# Designing a minibinder against a surface-adhesin protein E-like domain

How does a small helical protein grip a β-sheet on which charged and greasy side chains lie side by side? Covering hydrophobic groups is favorable, but stripping water from a charge is costly without a partner for it. This is the problem posed by the target, a surface-adhesin protein E-like domain-containing protein from Alphaproteobacteria.

Target sequence: MKRIVIGATALLVAAGPAAAENWNAYSRSANNVFMADVDSIASTDGVTSVVIAMVPLRAEAGDYSHSLETYEFQCDRNRWRPAGVVEIGPDGAELDRFPEEGADWEPIRANTQPDFLKQIACDGSRADPPTWPTIRAFIDAGRP

Starting binder: DEEIEEIEEALENAESESEILRIFFRSLRDREEARDLVRRYMPRHKLSPELREGLEALLRGDRKEARRILRRLENEDVER

The two are predicted to dock like this:
Amino acid sequence: MKRIVIGATALLVAAGPAAAENWNAYSRSANNVFMADVDSIASTDGVTSVVIAMVPLRAEAGDYSHSLETYEFQCDRNRWRPAGVVEIGPDGAELDRFPEEGADWEPIRANTQPDFLKQIACDGSRADPPTWPTIRAFIDAGRP
Amino acid sequence: DEEIEEIEEALENAESESEILRIFFRSLRDREEARDLVRRYMPRHKLSPELREGLEALLRGDRKEARRILRRLENEDVER
């Protein structure tokens, strides 16, 4: 009889190497810039995921608030869905988390925000420079 | 108090319904005083159906639904 201690399944990535980020702006409104972390793009079983940030344009210097959102794509079917949100507060700490499991797949319409993101996540499009190594760097540069 | 005054100033300076909902979404994490602000705000302003839904979700404590509505409002104001 084996005596195997099965530990808690909590997934902690505390001591691994820092993941590189590479933020590419793909959309902008009067109030926000939307950037995709192109180094977050991953594909598994026909689903491509990407992390994006929505960063306020009208917030003060030193306010690091933003939203991190995960979107999933079925690139071959022209479908997308949300797959989680993390709200980041002014000091850069996590305020809220919403997992958004089991969201319905939605069609992507041309010339909409999800279509612009699909071009990056599915089709290999990238922003012209500048791109940003962190959201903090974008904010510290004055939200250009 | 000072925090409520800061919220009221932010609401006065808001230029969109997505900004208004974001201000209340942030403020209402655990504060009953901000709920009173929502209740006073709603009858004094013309609200789209979407903003009304978002504020009502916040009043009932349904932060998940309020966040879904906020995404919809924030995404609809996009320029390429």

All structures and binding changes here are computed predictions, and none has been checked by experiment. Each mutant is built on and compared with the current lead, initially the starting binder. Its substitutions carry forward only if it takes the lead.

## 1. R29F/K64R

Q: Binder R29 forms a salt bridge with target D96, touches target L95 and hydrogen-bonds to its backbone. Binder K64 grazes target F98. What does R29F/K64R do?

A: It is predicted to impair binding greatly. F29 rests against target E87, L95 and D96 without the polar bonds, while R64 skims target F98 and P99. Neither substitution can be blamed alone.

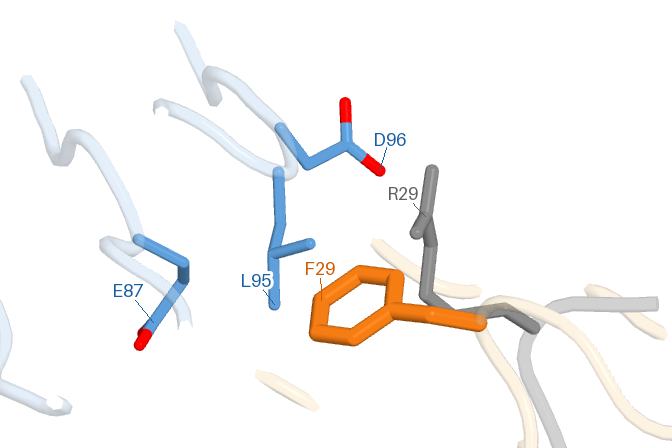
R29F beside target E87, L95 and D96, with the old side chain gray, the new one orange and target residues blue. Only one of the repeated predictions is pictured each time, with dashes for its possible hydrogen bonds; some don't hold up in repeat predictions, and the text doesn't count them.

## 2. E15L

Q: Binder loop residue E15 lies against target R58 and pairs with its charge. How does E15L fare?

A: It is predicted to improve binding and becomes the current lead. L15 still contacts R58, so covering the arginine's hydrocarbon stem may be worth more than an exposed salt bridge.

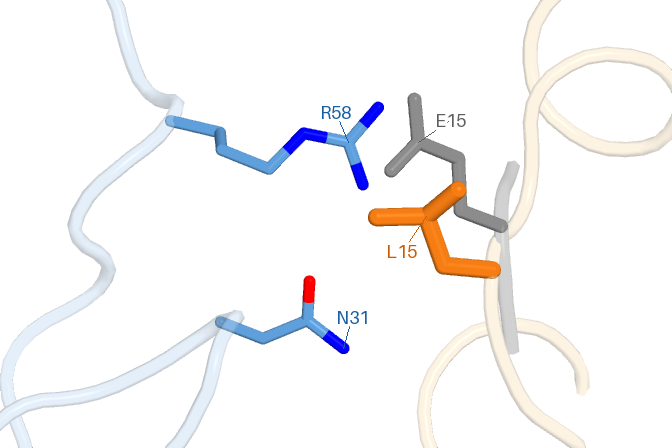
E15L with target N31 and R58.

## 3. R67L/R71H

Q: On binder helix 5, R67 forms salt bridges with target E69 and E87, and R71 with target E69 and E100. What follows from R67L/R71H?

A: The pair is predicted to impair binding severely. No reliable bound arrangement emerges, plausibly because the acidic cluster loses two positive partners.

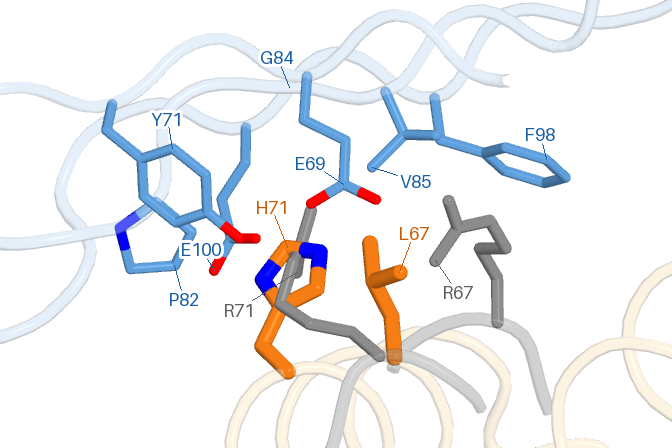
R67L/R71H with target E69, Y71, V85, F98 and E100.

## 4. N13D/R29F

Q: Binder N13, in helix 1, brushes target R58, while binder R29 holds target L95 and D96. What about N13D/R29F?

A: Predicted binding is essentially unchanged. D13 stays marginal, F29 finds no lasting partner, and the binder's tail gains contacts with target S27, T112 and Q119. R29 thus seems dispensable in some settings, and its lost bonds alone may not explain mutant 1.

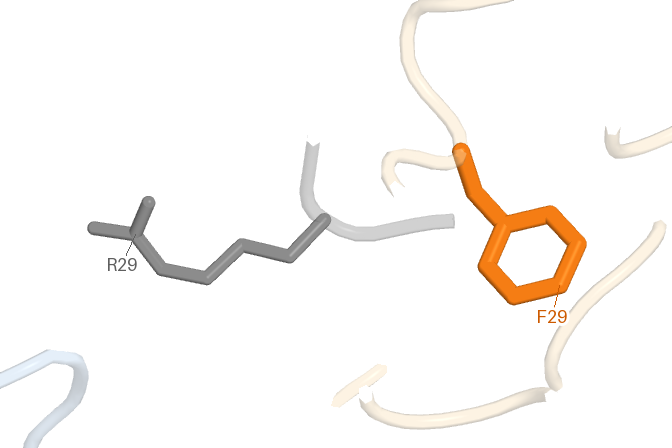
R29F with the old binder overlaid on the new pose and no target residue near enough to draw.

## 5. E19Y

Q: E19, on binder helix 2, makes a salt bridge with target R58. What does E19Y bring?

A: Tyrosine is predicted to impair binding sharply. Y19 only grazes target N31, apparently a poor exchange for the charge pair.

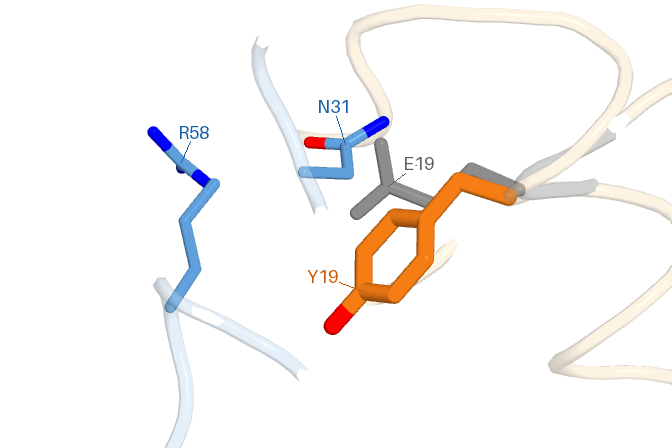
E19Y with target N31 and R58.

## 6. E19Q

Q: E19Q gives the same partner of target R58 a neutral side chain of similar shape. What happens?

A: This is predicted to impair binding, though less than tyrosine does. Q19 hydrogen-bonds to target N31 but loses the salt bridge. Together, the two mutants suggest that the negative charge matters.

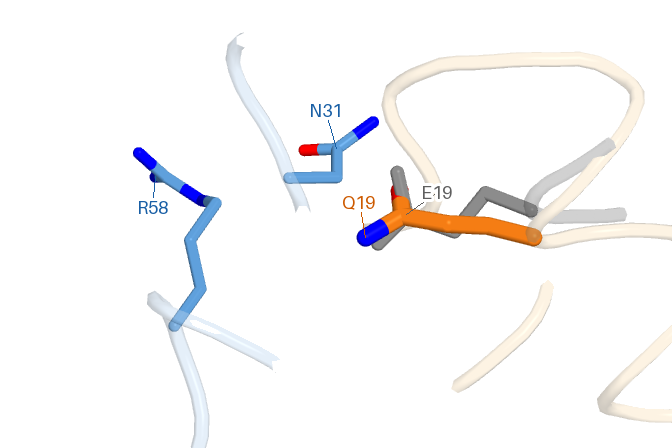
E19Q with target N31 and R58.

## 7. K64A

Q: K64, on binder helix 5, hardly reaches target F98. How does K64A compare?

A: Alanine is predicted to improve binding, and this mutant takes the lead. A64 sits against F98, whose ring probably suits a methyl group better than a flexible, charged chain.

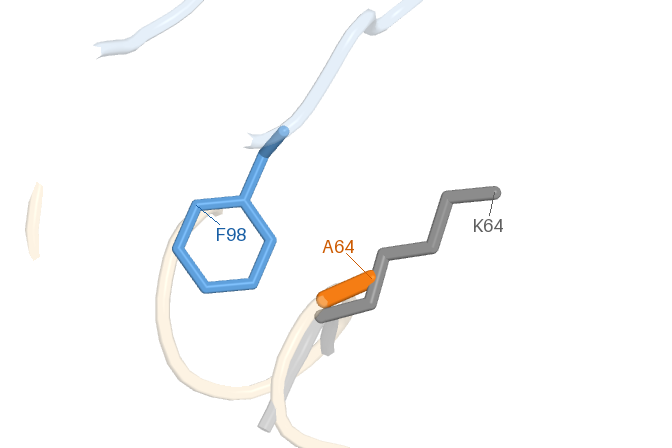
K64A with target F98.

## 8. R68K

Q: Binder R68, a helical turn further on, skims target E100. What is the effect of R68K?

A: Predicted binding holds steady, and the lead stays. K68 keeps the charge and the faint contact, as might be expected at the interface's edge.

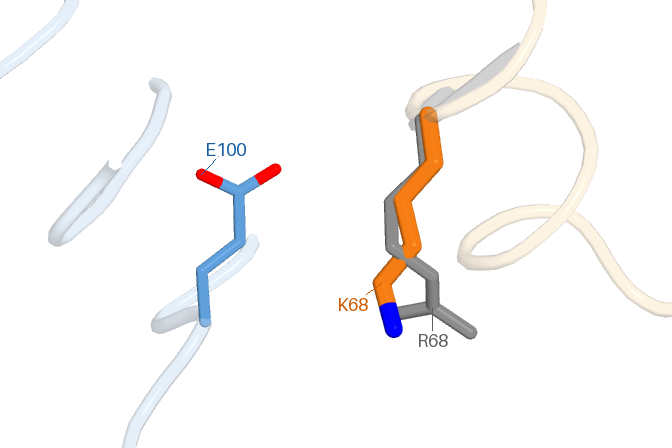
R68K with target E100.

## 9. R67K/R80M

Q: Binder R67 bridges target E69 and E87 while lying on V85 and F98. The binder's last residue, R80, brushes target F116. What does R67K/R80M do?

A: It is predicted to impair binding greatly, and the binder cannot be placed with confidence. Lysine may fail to span two acids as arginine's broad guanidinium group does, although R80M could contribute.

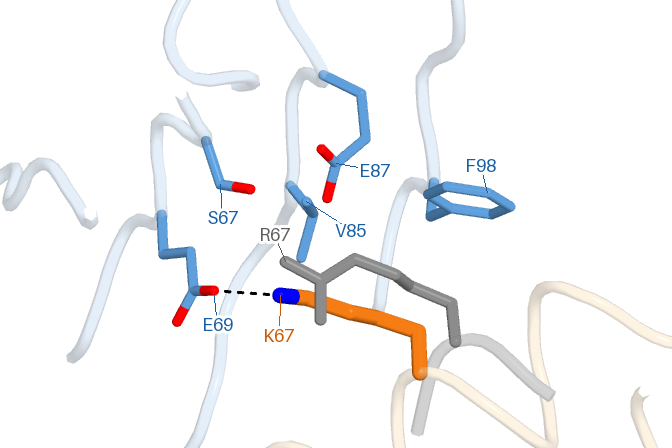
R67K with target S67, E69, V85, E87 and F98.

## 10. V78R

Q: V78, in the binder's tail, nestles against target F34 and Q113. How does V78R fare?

A: Arginine is predicted to impair binding. R78 adds a salt bridge to target E69 and hydrogen bonds to target Y71 and Q113, but the binder shifts. Its L15 and E19 lose target R58, and its S16 loses a bond to target N31, probably outweighing the gains.

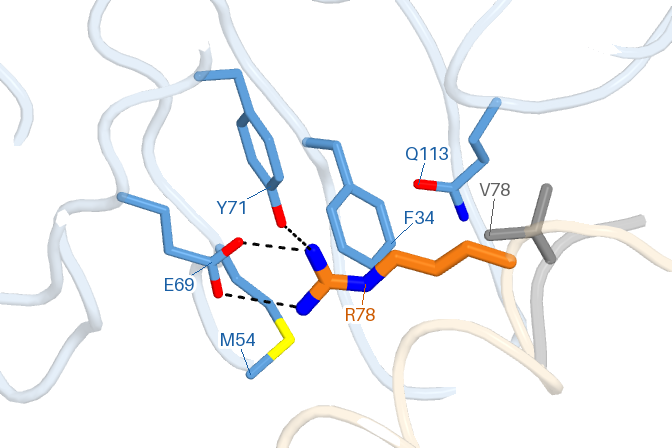
V78R with target F34, E69, Y71 and Q113, the old binder overlaid on the new pose.

## 11. F25W

Q: F25, on binder helix 2, leans on target E87 and F98. What comes of F25W?

A: It is predicted to impair binding strongly. W25 contacts target V85 and F98, while contacts with target N31 and R58 disappear. The larger ring seems to fit only at the expense of that neighboring patch.

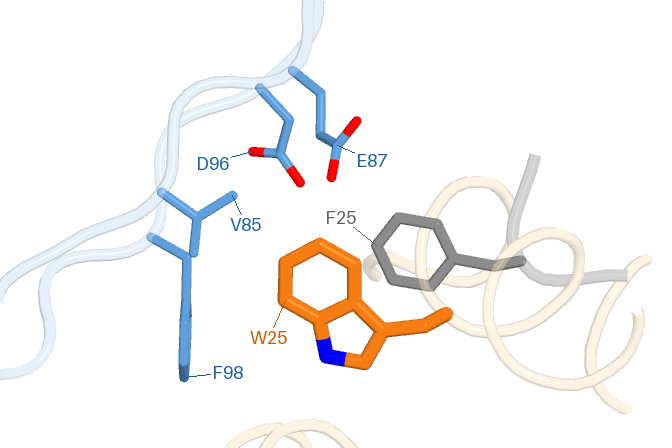
F25W with target V85, E87, D96 and F98.

## 12. R63E

Q: Binder R63, on helix 5, pairs with target D96 and rests on target F98. What does R63E do?

A: Reversing the charge is predicted to impair binding severely. No dependable complex is found, with repulsion from D96 a likely cause.

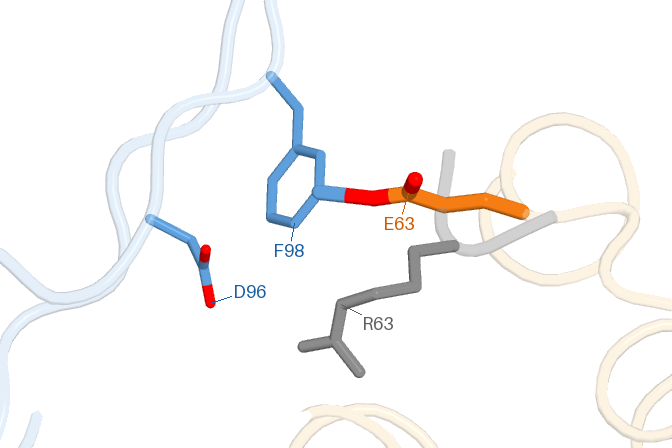
R63E with target D96 and F98.

## 13. R80Y

Q: Binder R80 makes only glancing contact with target F116. What about R80Y?

A: Binding is predicted to stay about level, so the lead stands. Y80 makes no stable contact, perhaps because the chain end is mobile.

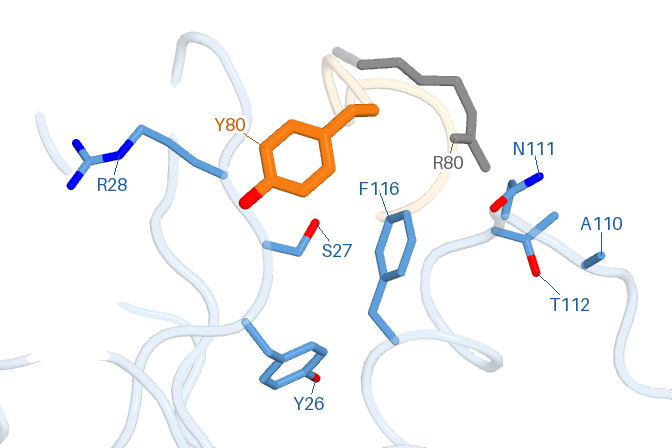
R80Y with target Y26, S27, R28, T112 and F116.

## 14. R26N/R80P

Q: Binder R26, on helix 2, grazes target S65 and L95, and binder R80 grazes target F116. How does R26N/R80P compare?

A: The pair is predicted to improve binding and joins the current lead. N26 has no regular partner, while binder P80 and V78 both settle on F116. Hydrogen bonds to target L95 and Y71 are lost. Proline may steady the tail, but the credit cannot be divided between the substitutions.

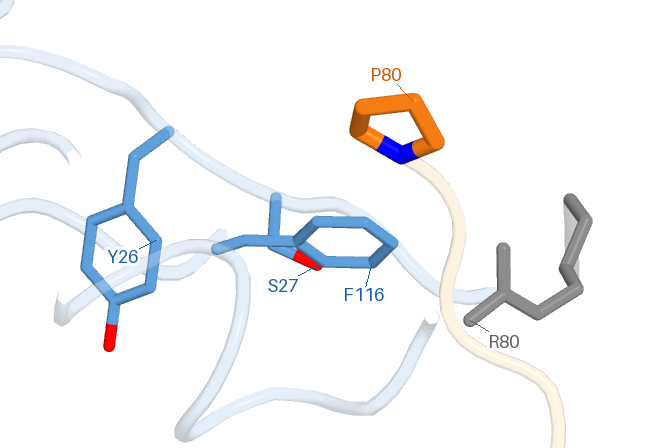
R80P with target Y26, S27 and F116, the old binder overlaid on the new pose.

## 15. R63S/E79K

Q: Binder R63 engages target D96 and F98, and the backbone of binder E79 hydrogen-bonds to target S27 and R28. What follows from R63S/E79K?

A: This mutant is predicted to impair binding. S63 still touches F98 but loses the salt bridge, and K79 lets go of the target. Either loss could be responsible.

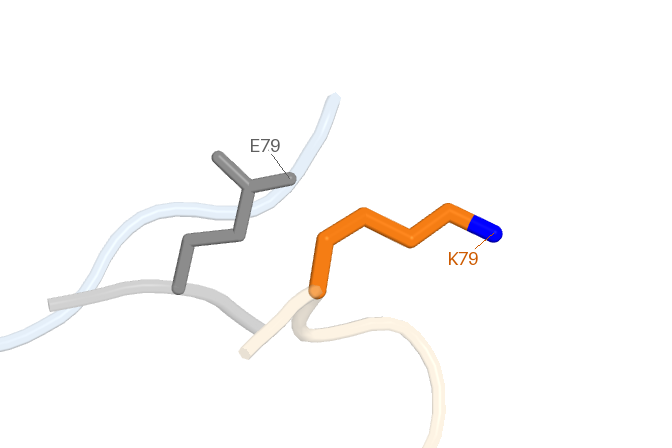
E79K with the old binder overlaid on the new pose and no target residue within drawing range.

## 16. R67M

Q: Binder R67 meets both acidic target E69 and E87 and hydrophobic target V85 and F98. What does R67M do?

A: Methionine is predicted to impair binding. M67 lies against target V85, E87 and F98 without salt bridges, suggesting that packing supplies only part of arginine's contribution.

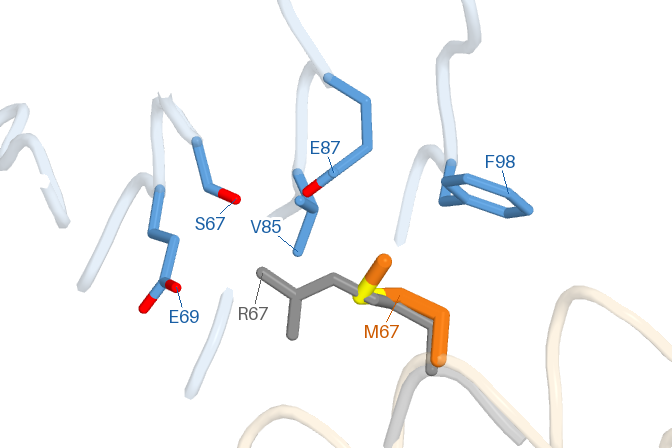
R67M with target S67, E69, V85, E87 and F98.

## 17. R71Y

Q: Binder R71 pairs with target E69 and E100 and touches target P82. How does R71Y fare?

A: It is predicted to impair binding greatly. The new tyrosine meets the target's own Y71, which apparently cannot make up for the lost salt bridges.

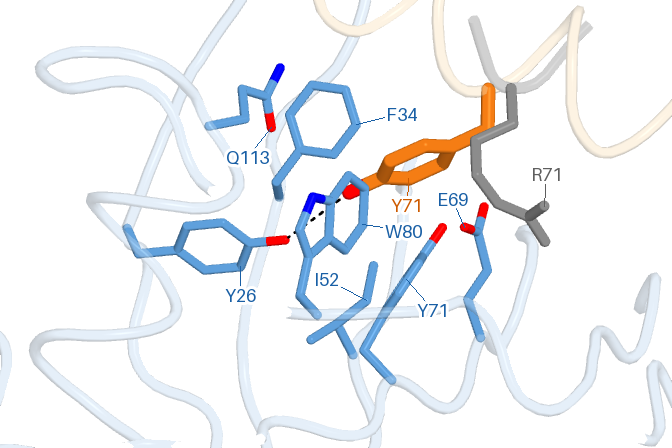
R71Y with target F34, E69, Y71, W80 and Q113.

## What the target wants

The best design is mutant 14, carrying E15L/R26N/K64A/R80P. Together, these substitutions are predicted to improve binding greatly over the start, with a confidently modelled interface.

Final binder: DEEIEEIEEALENALSESEILRIFFNSLRDREEARDLVRRYMPRHKLSPELREGLEALLRGDRAEARRILRRLENEDVEP

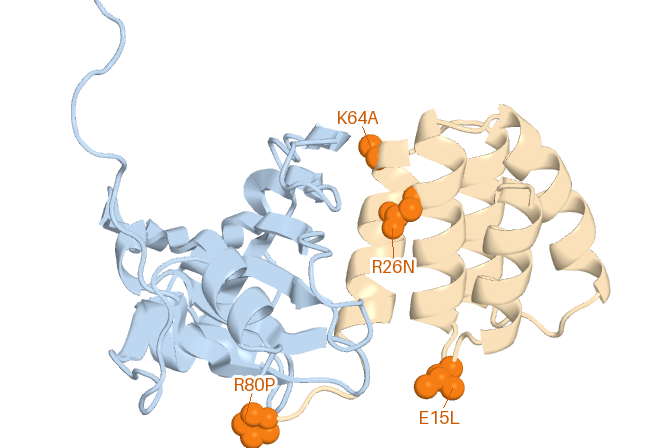
The final complex, with the target pale blue, the binder pale orange and side chains that differ from the start as orange spheres.

The predictions favor arginines at binder positions 63, 67 and 71, facing target D96, E87, E69 and E100, with their stems against the sheet's nonpolar side chains. Binder R22 also pairs with target E87, though it is never varied. Around target F98, they favor phenylalanine at binder position 25 and a small alanine at 64.

At one edge, target R58 is best served by a hydrophobic leucine at binder position 15 and a negative glutamate at 19. At the other, binder V78 and P80 cover target F116 while the backbone of binder E79 bonds to a target strand. Proline's predicted benefit is seen only alongside R26N.

The predictions argue against neutralizing or reversing the charges at binder positions 63, 67 and 71, or removing the acid at 19. They also disfavor the bulkier residues tried at 25 and 78, where new local contacts come with losses elsewhere.